Interviewer: The target is the glycine cleavage system H protein: MTTYYTKEHEWLRVDGDVATVGITAHAAEELGEIVFFEVTAQGAIKQGDSAAVVESVKAASDIYAPVNGEVVEANPALADDPSLINSAPEADGWMFTMRLADAAQLDDLLDAEAYKALIG

The starting binder is a nanobody, numbered sequentially along its chain: EVQLVESGGGLVQAGGSLGLSCSASGLTVSRNTMGWYRQAPGKQREFVARILASGRLSYADTVKGRFTISRDNAKNTVYLQMNSLKPEDTAVYYCSSQRGISPEYWGQGTLVTVSS

Computed backbone of the complex, before any changes:
């Protein structure tokens, strides 16, 4: 399993041709307490398109598709408790899974060191 | 180069209406969160309205029911329709864009003055 990051603070954990997507702890802290989450994409999505939305007490944000693919499953736990994104953003707070369409697009993404440098 | 250019500001009587436009270049409005913020003299810039790339809308409580944000993707333009204007709506209005959690790009602003 390899984890990639976007400059929009999504993480992508790849296992074969399927990946799990969420937001980093940095993003979750900046958003504050999450009160709403919804996967909005259906079927095929392109890199950089909005795939989901998240809303906190003070802000709202799109969650962008890190690469081309197809959304497979939304995390059902977030329907009951969207604050899992705050408490376990990179674990139980995962947002959706997707099937990858173009593994070459992973070369566009950041590794952990590059992401750490981005957020300084 | 990202540029956001606001227009439509001016003087209006209380109770009146005014429409603002924000023309964008160097980005696609439908792939970004677009927003309107305002700053009155001596105050901090405050959130007014936001339209997410997904199309989800948000408004500050102080403007709900009176202001409407919208976009025209073909013109790459965002709008703020302001109705039932009050003197406390007097401010410089700024268009913003972001792909992250907070605004990354700002326009130069357009002044709205609401006379009593």
């Amino acid at each position: 399993m390899t984890t990639y990051y976007t400059k929009e603070h999504e993480w992508l954990r790849v296992d074969g041709d399927v990946a799990t997507v969420g937001i980093t702890a940095h993003a979750a802290e900046e958003l504050g307490e999450i009160v709403f989450f919804e996967v909005t994409a259906q079927g095929a999505i392109k890199q950089g398109d909005s795939a989901a939305v998240v809303e906190s007490v003070k802000a709202a944000s799109d969650i962008y598709a890190p690469v081309n693919g197809e959304v497979v499953e939304a995390n059902p736990a977030l329907a009951d408790d969207p604050s899992l994104i705050n408490s376990a953003p990179e674990a139980d707070g995962w947002m959706f899974t997707m099937r990858l369409a173009d593994a070459a697009q992973l070369d566009d993404l950041l590794d952990a060191e590059a992401y750490k440098a981005l957020i300084g | 180069e990202v540029q956001l250019v606001e227009s439509g500001g001016g003087l209006v009587q209380a109770g009146g209406s005014l429409g603002l436009s924000c023309s964008a270049s160097g980005l696609t409005v439908s792939r970004n969160t677009m927003g309107w913020y305002r700053q009155a003299p001596g105050k901090q810039r405050e959130f007014v309205a936001r339209i997410l790339a997904s199309g989800r809308l948000s408004y500050a409580d102080t403007v709900k029911g009176r202001f409407t944000i919208s976009r025209d993707n073909a013109k790459n333009t965002v709008y703020l329709q302001m109705n039932s204007l009050k003197p406390e709506d007097t401010a410089v209005y700024y268009c913003s864009s972001q792909r992250g959690i907070s605004p990354e790009y700002w326009g130069q602003g357009t002044l709205v003055t609401v006379s009593s």

How does it sit?

Designer: All three binding loops reach the target. In CDR1, R31 forms a salt bridge with target D49, and T33 hydrogen-bonds to target D62. In CDR2, L52 rests on a target strand region, A53 and S54 bond to D62, and R56 pairs with target E55. In CDR3, R99 pairs with target E8, while I101 lies against target A27, E30 and L31. Every structure and outcome here is computed, with no experiment behind it. Each mutant is compared with the parent, the best design so far.

Interviewer: What is the expected outcome of R to K at position 99?

Designer: Probably diminished binding. Arginine makes the salt bridge to target E8 and hydrogen-bonds to the target's G48 backbone and Y64. Lysine keeps the charge but only leans on E8 and Y64, suggesting that arginine's reach and branched tip matter.

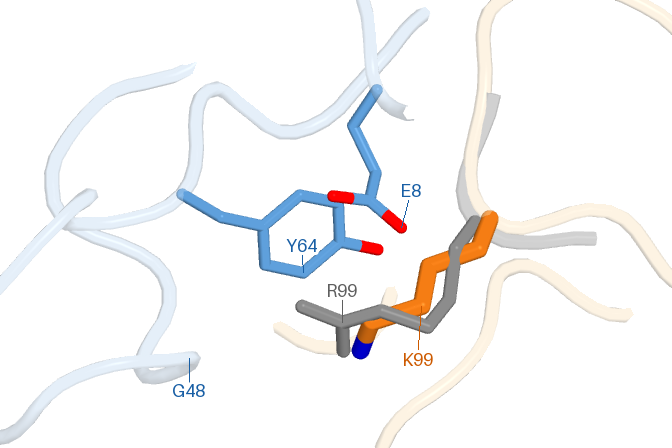
R to K at binder position 99 near target E8, G48 and Y64, with the old side chain gray, the new one orange and target residues blue. Only one of the repeated predictions is pictured each time, with dashes for its possible hydrogen bonds; a bond that most other predictions lack is treated as absent in the text.

Interviewer: What affinity change is expected for R to W at position 50?

Designer: A predicted decrease. This CDR2 arginine only grazes target A59 and A60. Tryptophan settles against A59, so the contacts don't explain the decline.

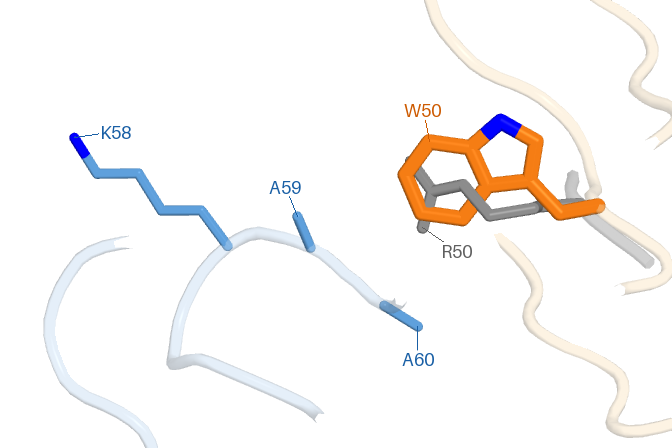
R to W at position 50, with target K58, A59 and A60.

Interviewer: Does N to L at position 32 cost us anything?

Designer: Yes, some binding is predicted to be lost. In this CDR1 position, both side chains just brush target Y64, leaving no visible reason at the interface.

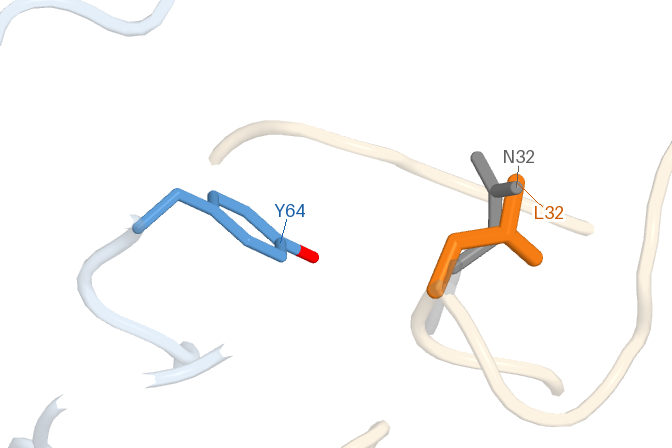
N to L at position 32, with target Y64.

Interviewer: Describe how the mutant with L to G at position 52 binds.

Designer: Far more weakly than the parent, by prediction. Leucine lies across target V53, A60, S61 and D62. Glycine has no side chain to cover that patch, and the mutant has no reliable placement on the target.

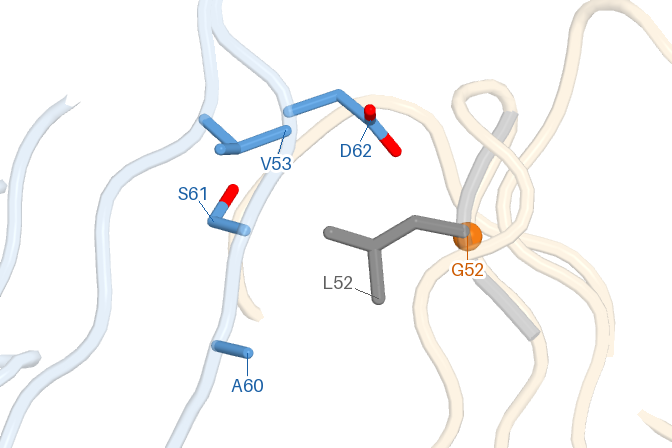
L to G at position 52, with target V53, A60, S61 and D62.

Interviewer: What should we expect from S to N at position 58?

Designer: Probably unchanged binding. Either residue sits at the CDR2 fringe, hardly reaching target E55 and A60. Binder R56 now rests against E55, to no clear benefit, so the parent stays.

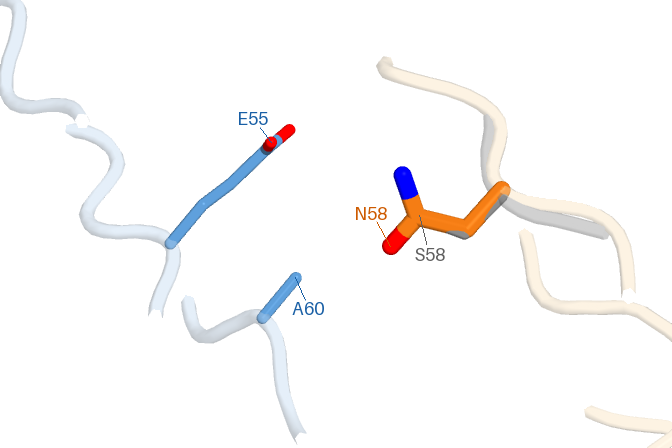
S to N at position 58, with target E55 and A60.

Interviewer: How does affinity respond to T to D at position 33?

Designer: With a large predicted decrease. Threonine hydrogen-bonds to target D62. Aspartate bonds to the D62 backbone and to target Y64, but brings its negative charge close to that of D62. Binder R99 also loses its backbone bond to Y64. Repulsion probably outweighs the new bonds.

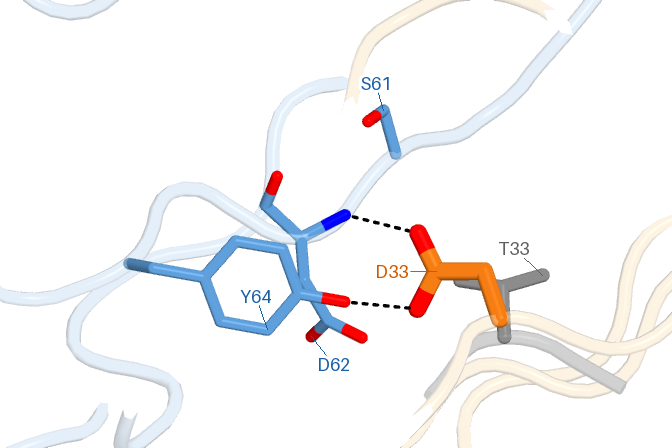
T to D at position 33, with target S61, D62 and Y64.

Interviewer: Is there a price for S to A at position 54?

Designer: No, predicted binding improves, and this mutant becomes the parent. Serine bonds to target D62 through both backbone and side chain, while alanine keeps only the backbone bond. The contacts don't explain the gain, though the hydroxyl may not repay the cost of shedding its water.

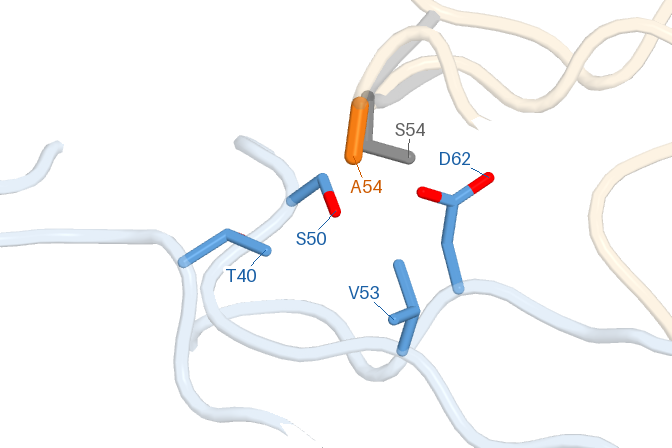
S to A at position 54, with target T40, S50, V53 and D62.

Interviewer: How does T to I at position 33 compare with that parent?

Designer: It is modelled to bind more tightly, so I33 is carried forward alongside A54. Threonine's hydrogen bond to target D62 gives way to isoleucine resting against target S61. A nonpolar side chain seems to suit this spot despite the acid nearby.

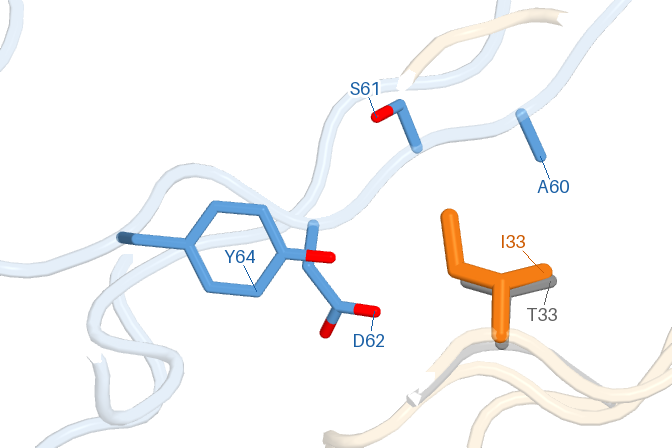
T to I at position 33, with target A60, S61, D62 and Y64.

Interviewer: What is the likely outcome of A to R at position 54?

Designer: Probably much diminished binding. In the current parent, alanine touches target T40 and bonds through its backbone to target D62. Arginine reaches T40 and target S50, even bonding to the S50 backbone, but the D62 bond disappears. Its bulk may push the loop out of position.

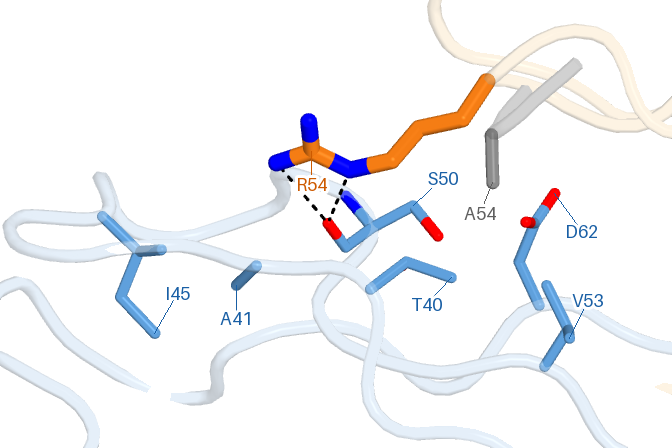
A to R at position 54, with target T40, A41, I45, S50, V53 and D62.

Interviewer: And the affinity change for R to Y at position 99?

Designer: A large decrease is expected. Tyrosine still lies against target E8 and Y64 and bonds to the G48 backbone, but the E8 salt bridge and the backbone bond to Y64 are gone. Added contact from binder I101 to target H9 and A27 doesn't compensate. Like lysine, tyrosine seems to supply only part of what arginine offers.

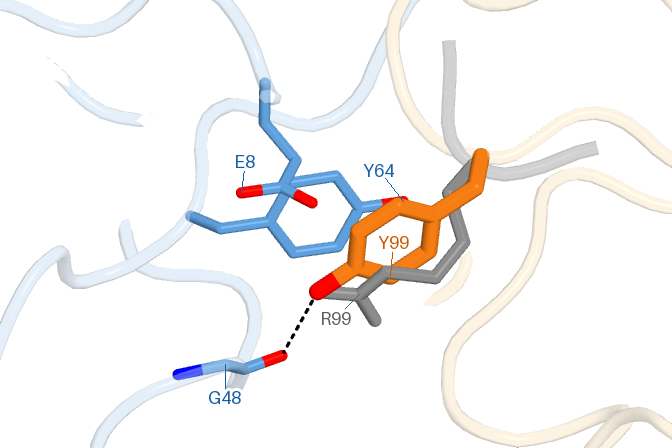
R to Y at position 99, with target E8, G48 and Y64.

Interviewer: Do we give up anything with L to E at position 52?

Designer: Yes, a great deal of predicted binding. Leucine covers target V53, A60 and S61, whereas the glutamate mutant yields no trustworthy arrangement. A negative charge plausibly fits poorly on a largely nonpolar patch next to target D62.

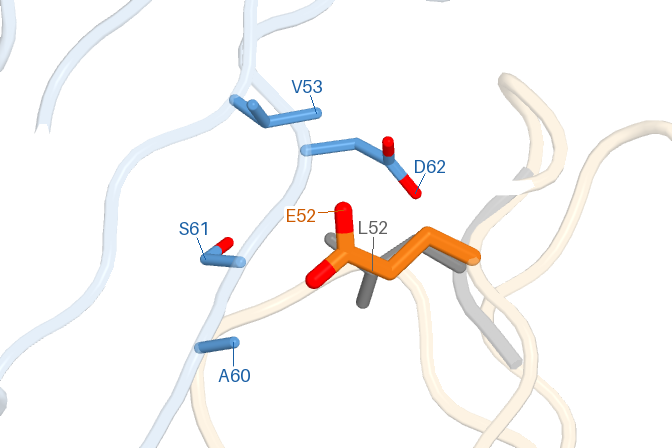
L to E at position 52, with target V53, A60, S61 and D62.

Interviewer: Describe the mutant with A to S at position 54.

Designer: It is expected to bind more weakly than the parent. Serine regains its side-chain bond to target D62 but loses alanine's contact with target T40. The preference for alanine thus holds with either threonine or isoleucine at binder position 33.

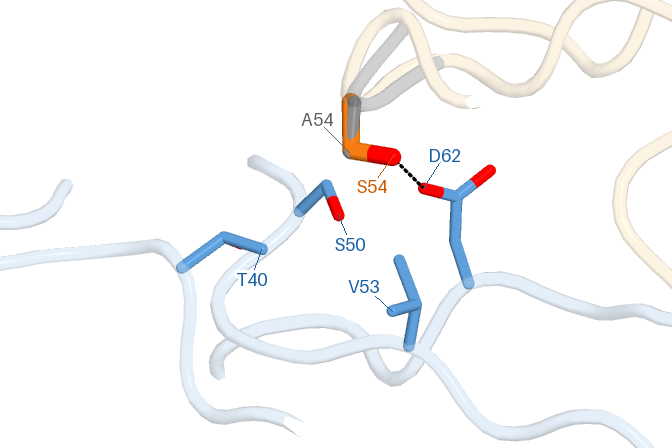
A to S at position 54, with target T40, S50, V53 and D62.

Interviewer: What comes of G to Q at position 100?

Designer: Probably unchanged binding. This CDR3 glycine scarcely meets target S61. Glutamine bonds to the backbone of target K7 and lies against E8, but perhaps ordering a flexible side chain offsets those gains. The parent keeps glycine.

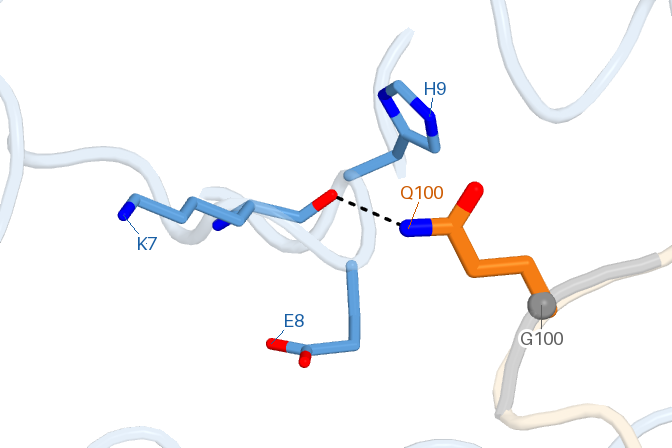
G to Q at position 100, with target K7, E8 and H9.

Interviewer: What does L to G at position 52 do to affinity in the current parent?

Designer: It causes a large predicted decrease again. Leucine's contacts with target V53, A60 and S61 vanish, and glycine only skims D62. Binder A53 settles against D62, but apparently cannot replace the missing side chain.

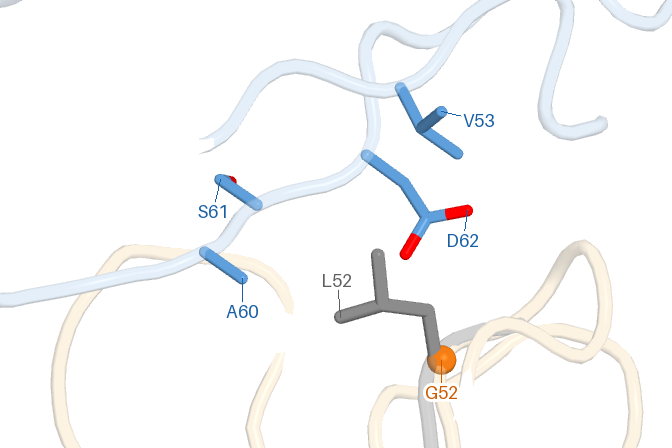
L to G at position 52, with target V53, A60, S61 and D62.

Interviewer: Does I to A at position 33 cost any binding?

Designer: No, predicted binding holds, and the parent stays. Alanine gives up the contact with target S61 and hardly reaches D62 or Y64. Binder R99 loses its backbone bond to Y64, while binder L52 and I101 gain contact with target D62 and A27, respectively. So isoleucine's advantage over threonine may owe more to removing a polar group than to touching S61.

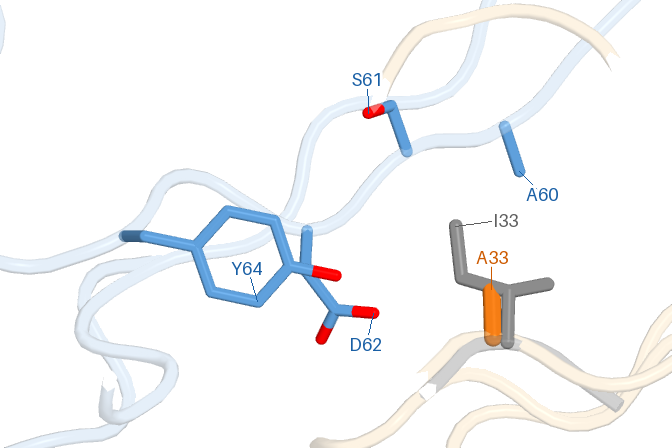
I to A at position 33, with target A60, S61, D62 and Y64.

Interviewer: How does L to R at position 52 bind relative to the parent?

Designer: Far more weakly, in the prediction. In place of leucine's fit on target V53, A60 and S61, there is no dependable binding arrangement. Since glycine and both charges fare badly, this site appears to need nonpolar bulk.

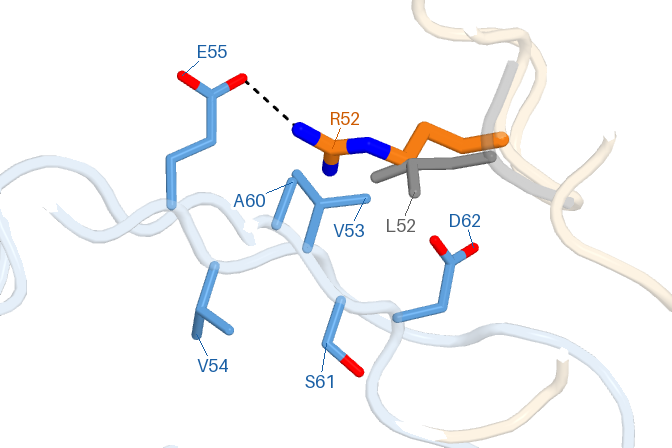
L to R at position 52, with target V53, V54, E55, A60, S61 and D62.

Interviewer: What is the expected result of A to V at position 54?

Designer: Probably unchanged binding. Valine retains alanine's contact with target T40 and its backbone bond to D62, and also reaches target V53. Binder I101 picks up target A27. There seems to be room for a slightly larger nonpolar group, but alanine stays.

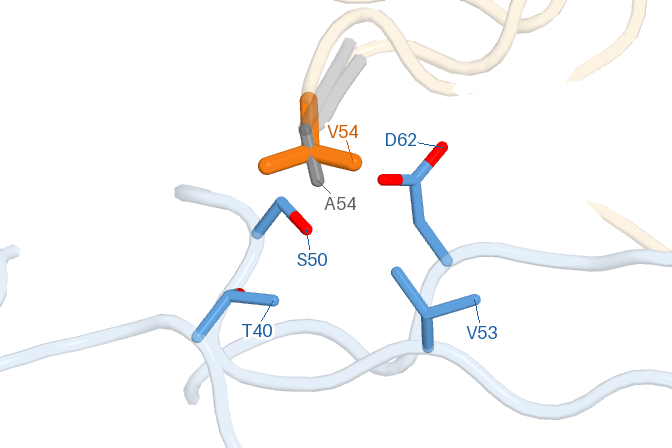
A to V at position 54, with target T40, S50, V53 and D62.

Interviewer: Is an affinity change expected for I to M at position 101?

Designer: None to speak of is predicted. Methionine lies on the target's helical E30 and L31 just as isoleucine does, suggesting that the exact shape matters little. The substitution isn't kept.

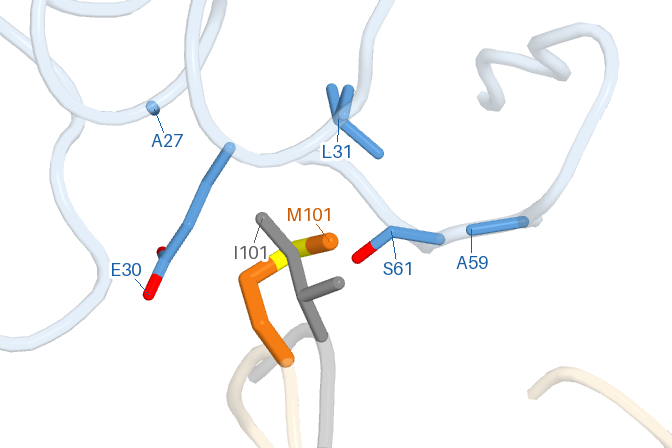
I to M at position 101, with target A27, E30, L31, A59 and S61.

Interviewer: Does I to F at position 101 carry a cost?

Designer: No, predicted binding is about the same. The ring keeps isoleucine's contacts with target E30 and L31 and extends to H9, A27 and S61. Covering more surface brings no clear gain, so isoleucine remains.

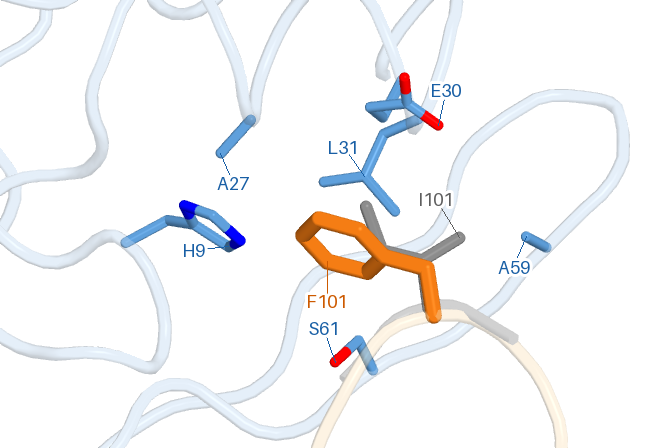
I to F at position 101, with target H9, A27, E30, L31, A59 and S61.

Interviewer: Which design comes out best overall?

Designer: The one carrying S to A at position 54 and T to I at position 33: EVQLVESGGGLVQAGGSLGLSCSASGLTVSRNIMGWYRQAPGKQREFVARILAAGRLSYADTVKGRFTISRDNAKNTVYLQMNSLKPEDTAVYYCSSQRGISPEYWGQGTLVTVSS

It is predicted to bind far better than the start, and its interface is modelled with confidence.

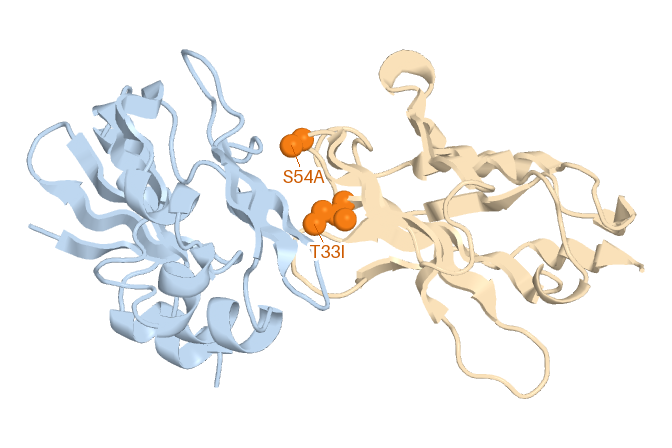
The whole final complex, with the target pale blue, the binder pale orange and the side chains that differ from the start as orange spheres.

Interviewer: What does this target want from a binder?

Designer: The predictions favor two anchors: leucine at binder position 52, covering target V53, A60 and S61, and arginine at 99, engaging target E8, G48 and Y64. Binder R31 and R56 form salt bridges with target D49 and E55, though no substitution tests them.

Around target D62, the favored arrangement is backbone hydrogen bonds from binder positions 53 and 54, with nonpolar side chains nearby: alanine or valine at 54, and isoleucine or alanine at 33. Binder position 101 accepts isoleucine, methionine or phenylalanine against the target helix.

The predictions argue against glycine or a charge at binder position 52, lysine or tyrosine at 99, aspartate at 33, and arginine or serine at 54. They also favor R50 over tryptophan and N32 over leucine. An extra hydrogen bond or a wider contact is, by itself, no reason to expect tighter binding here.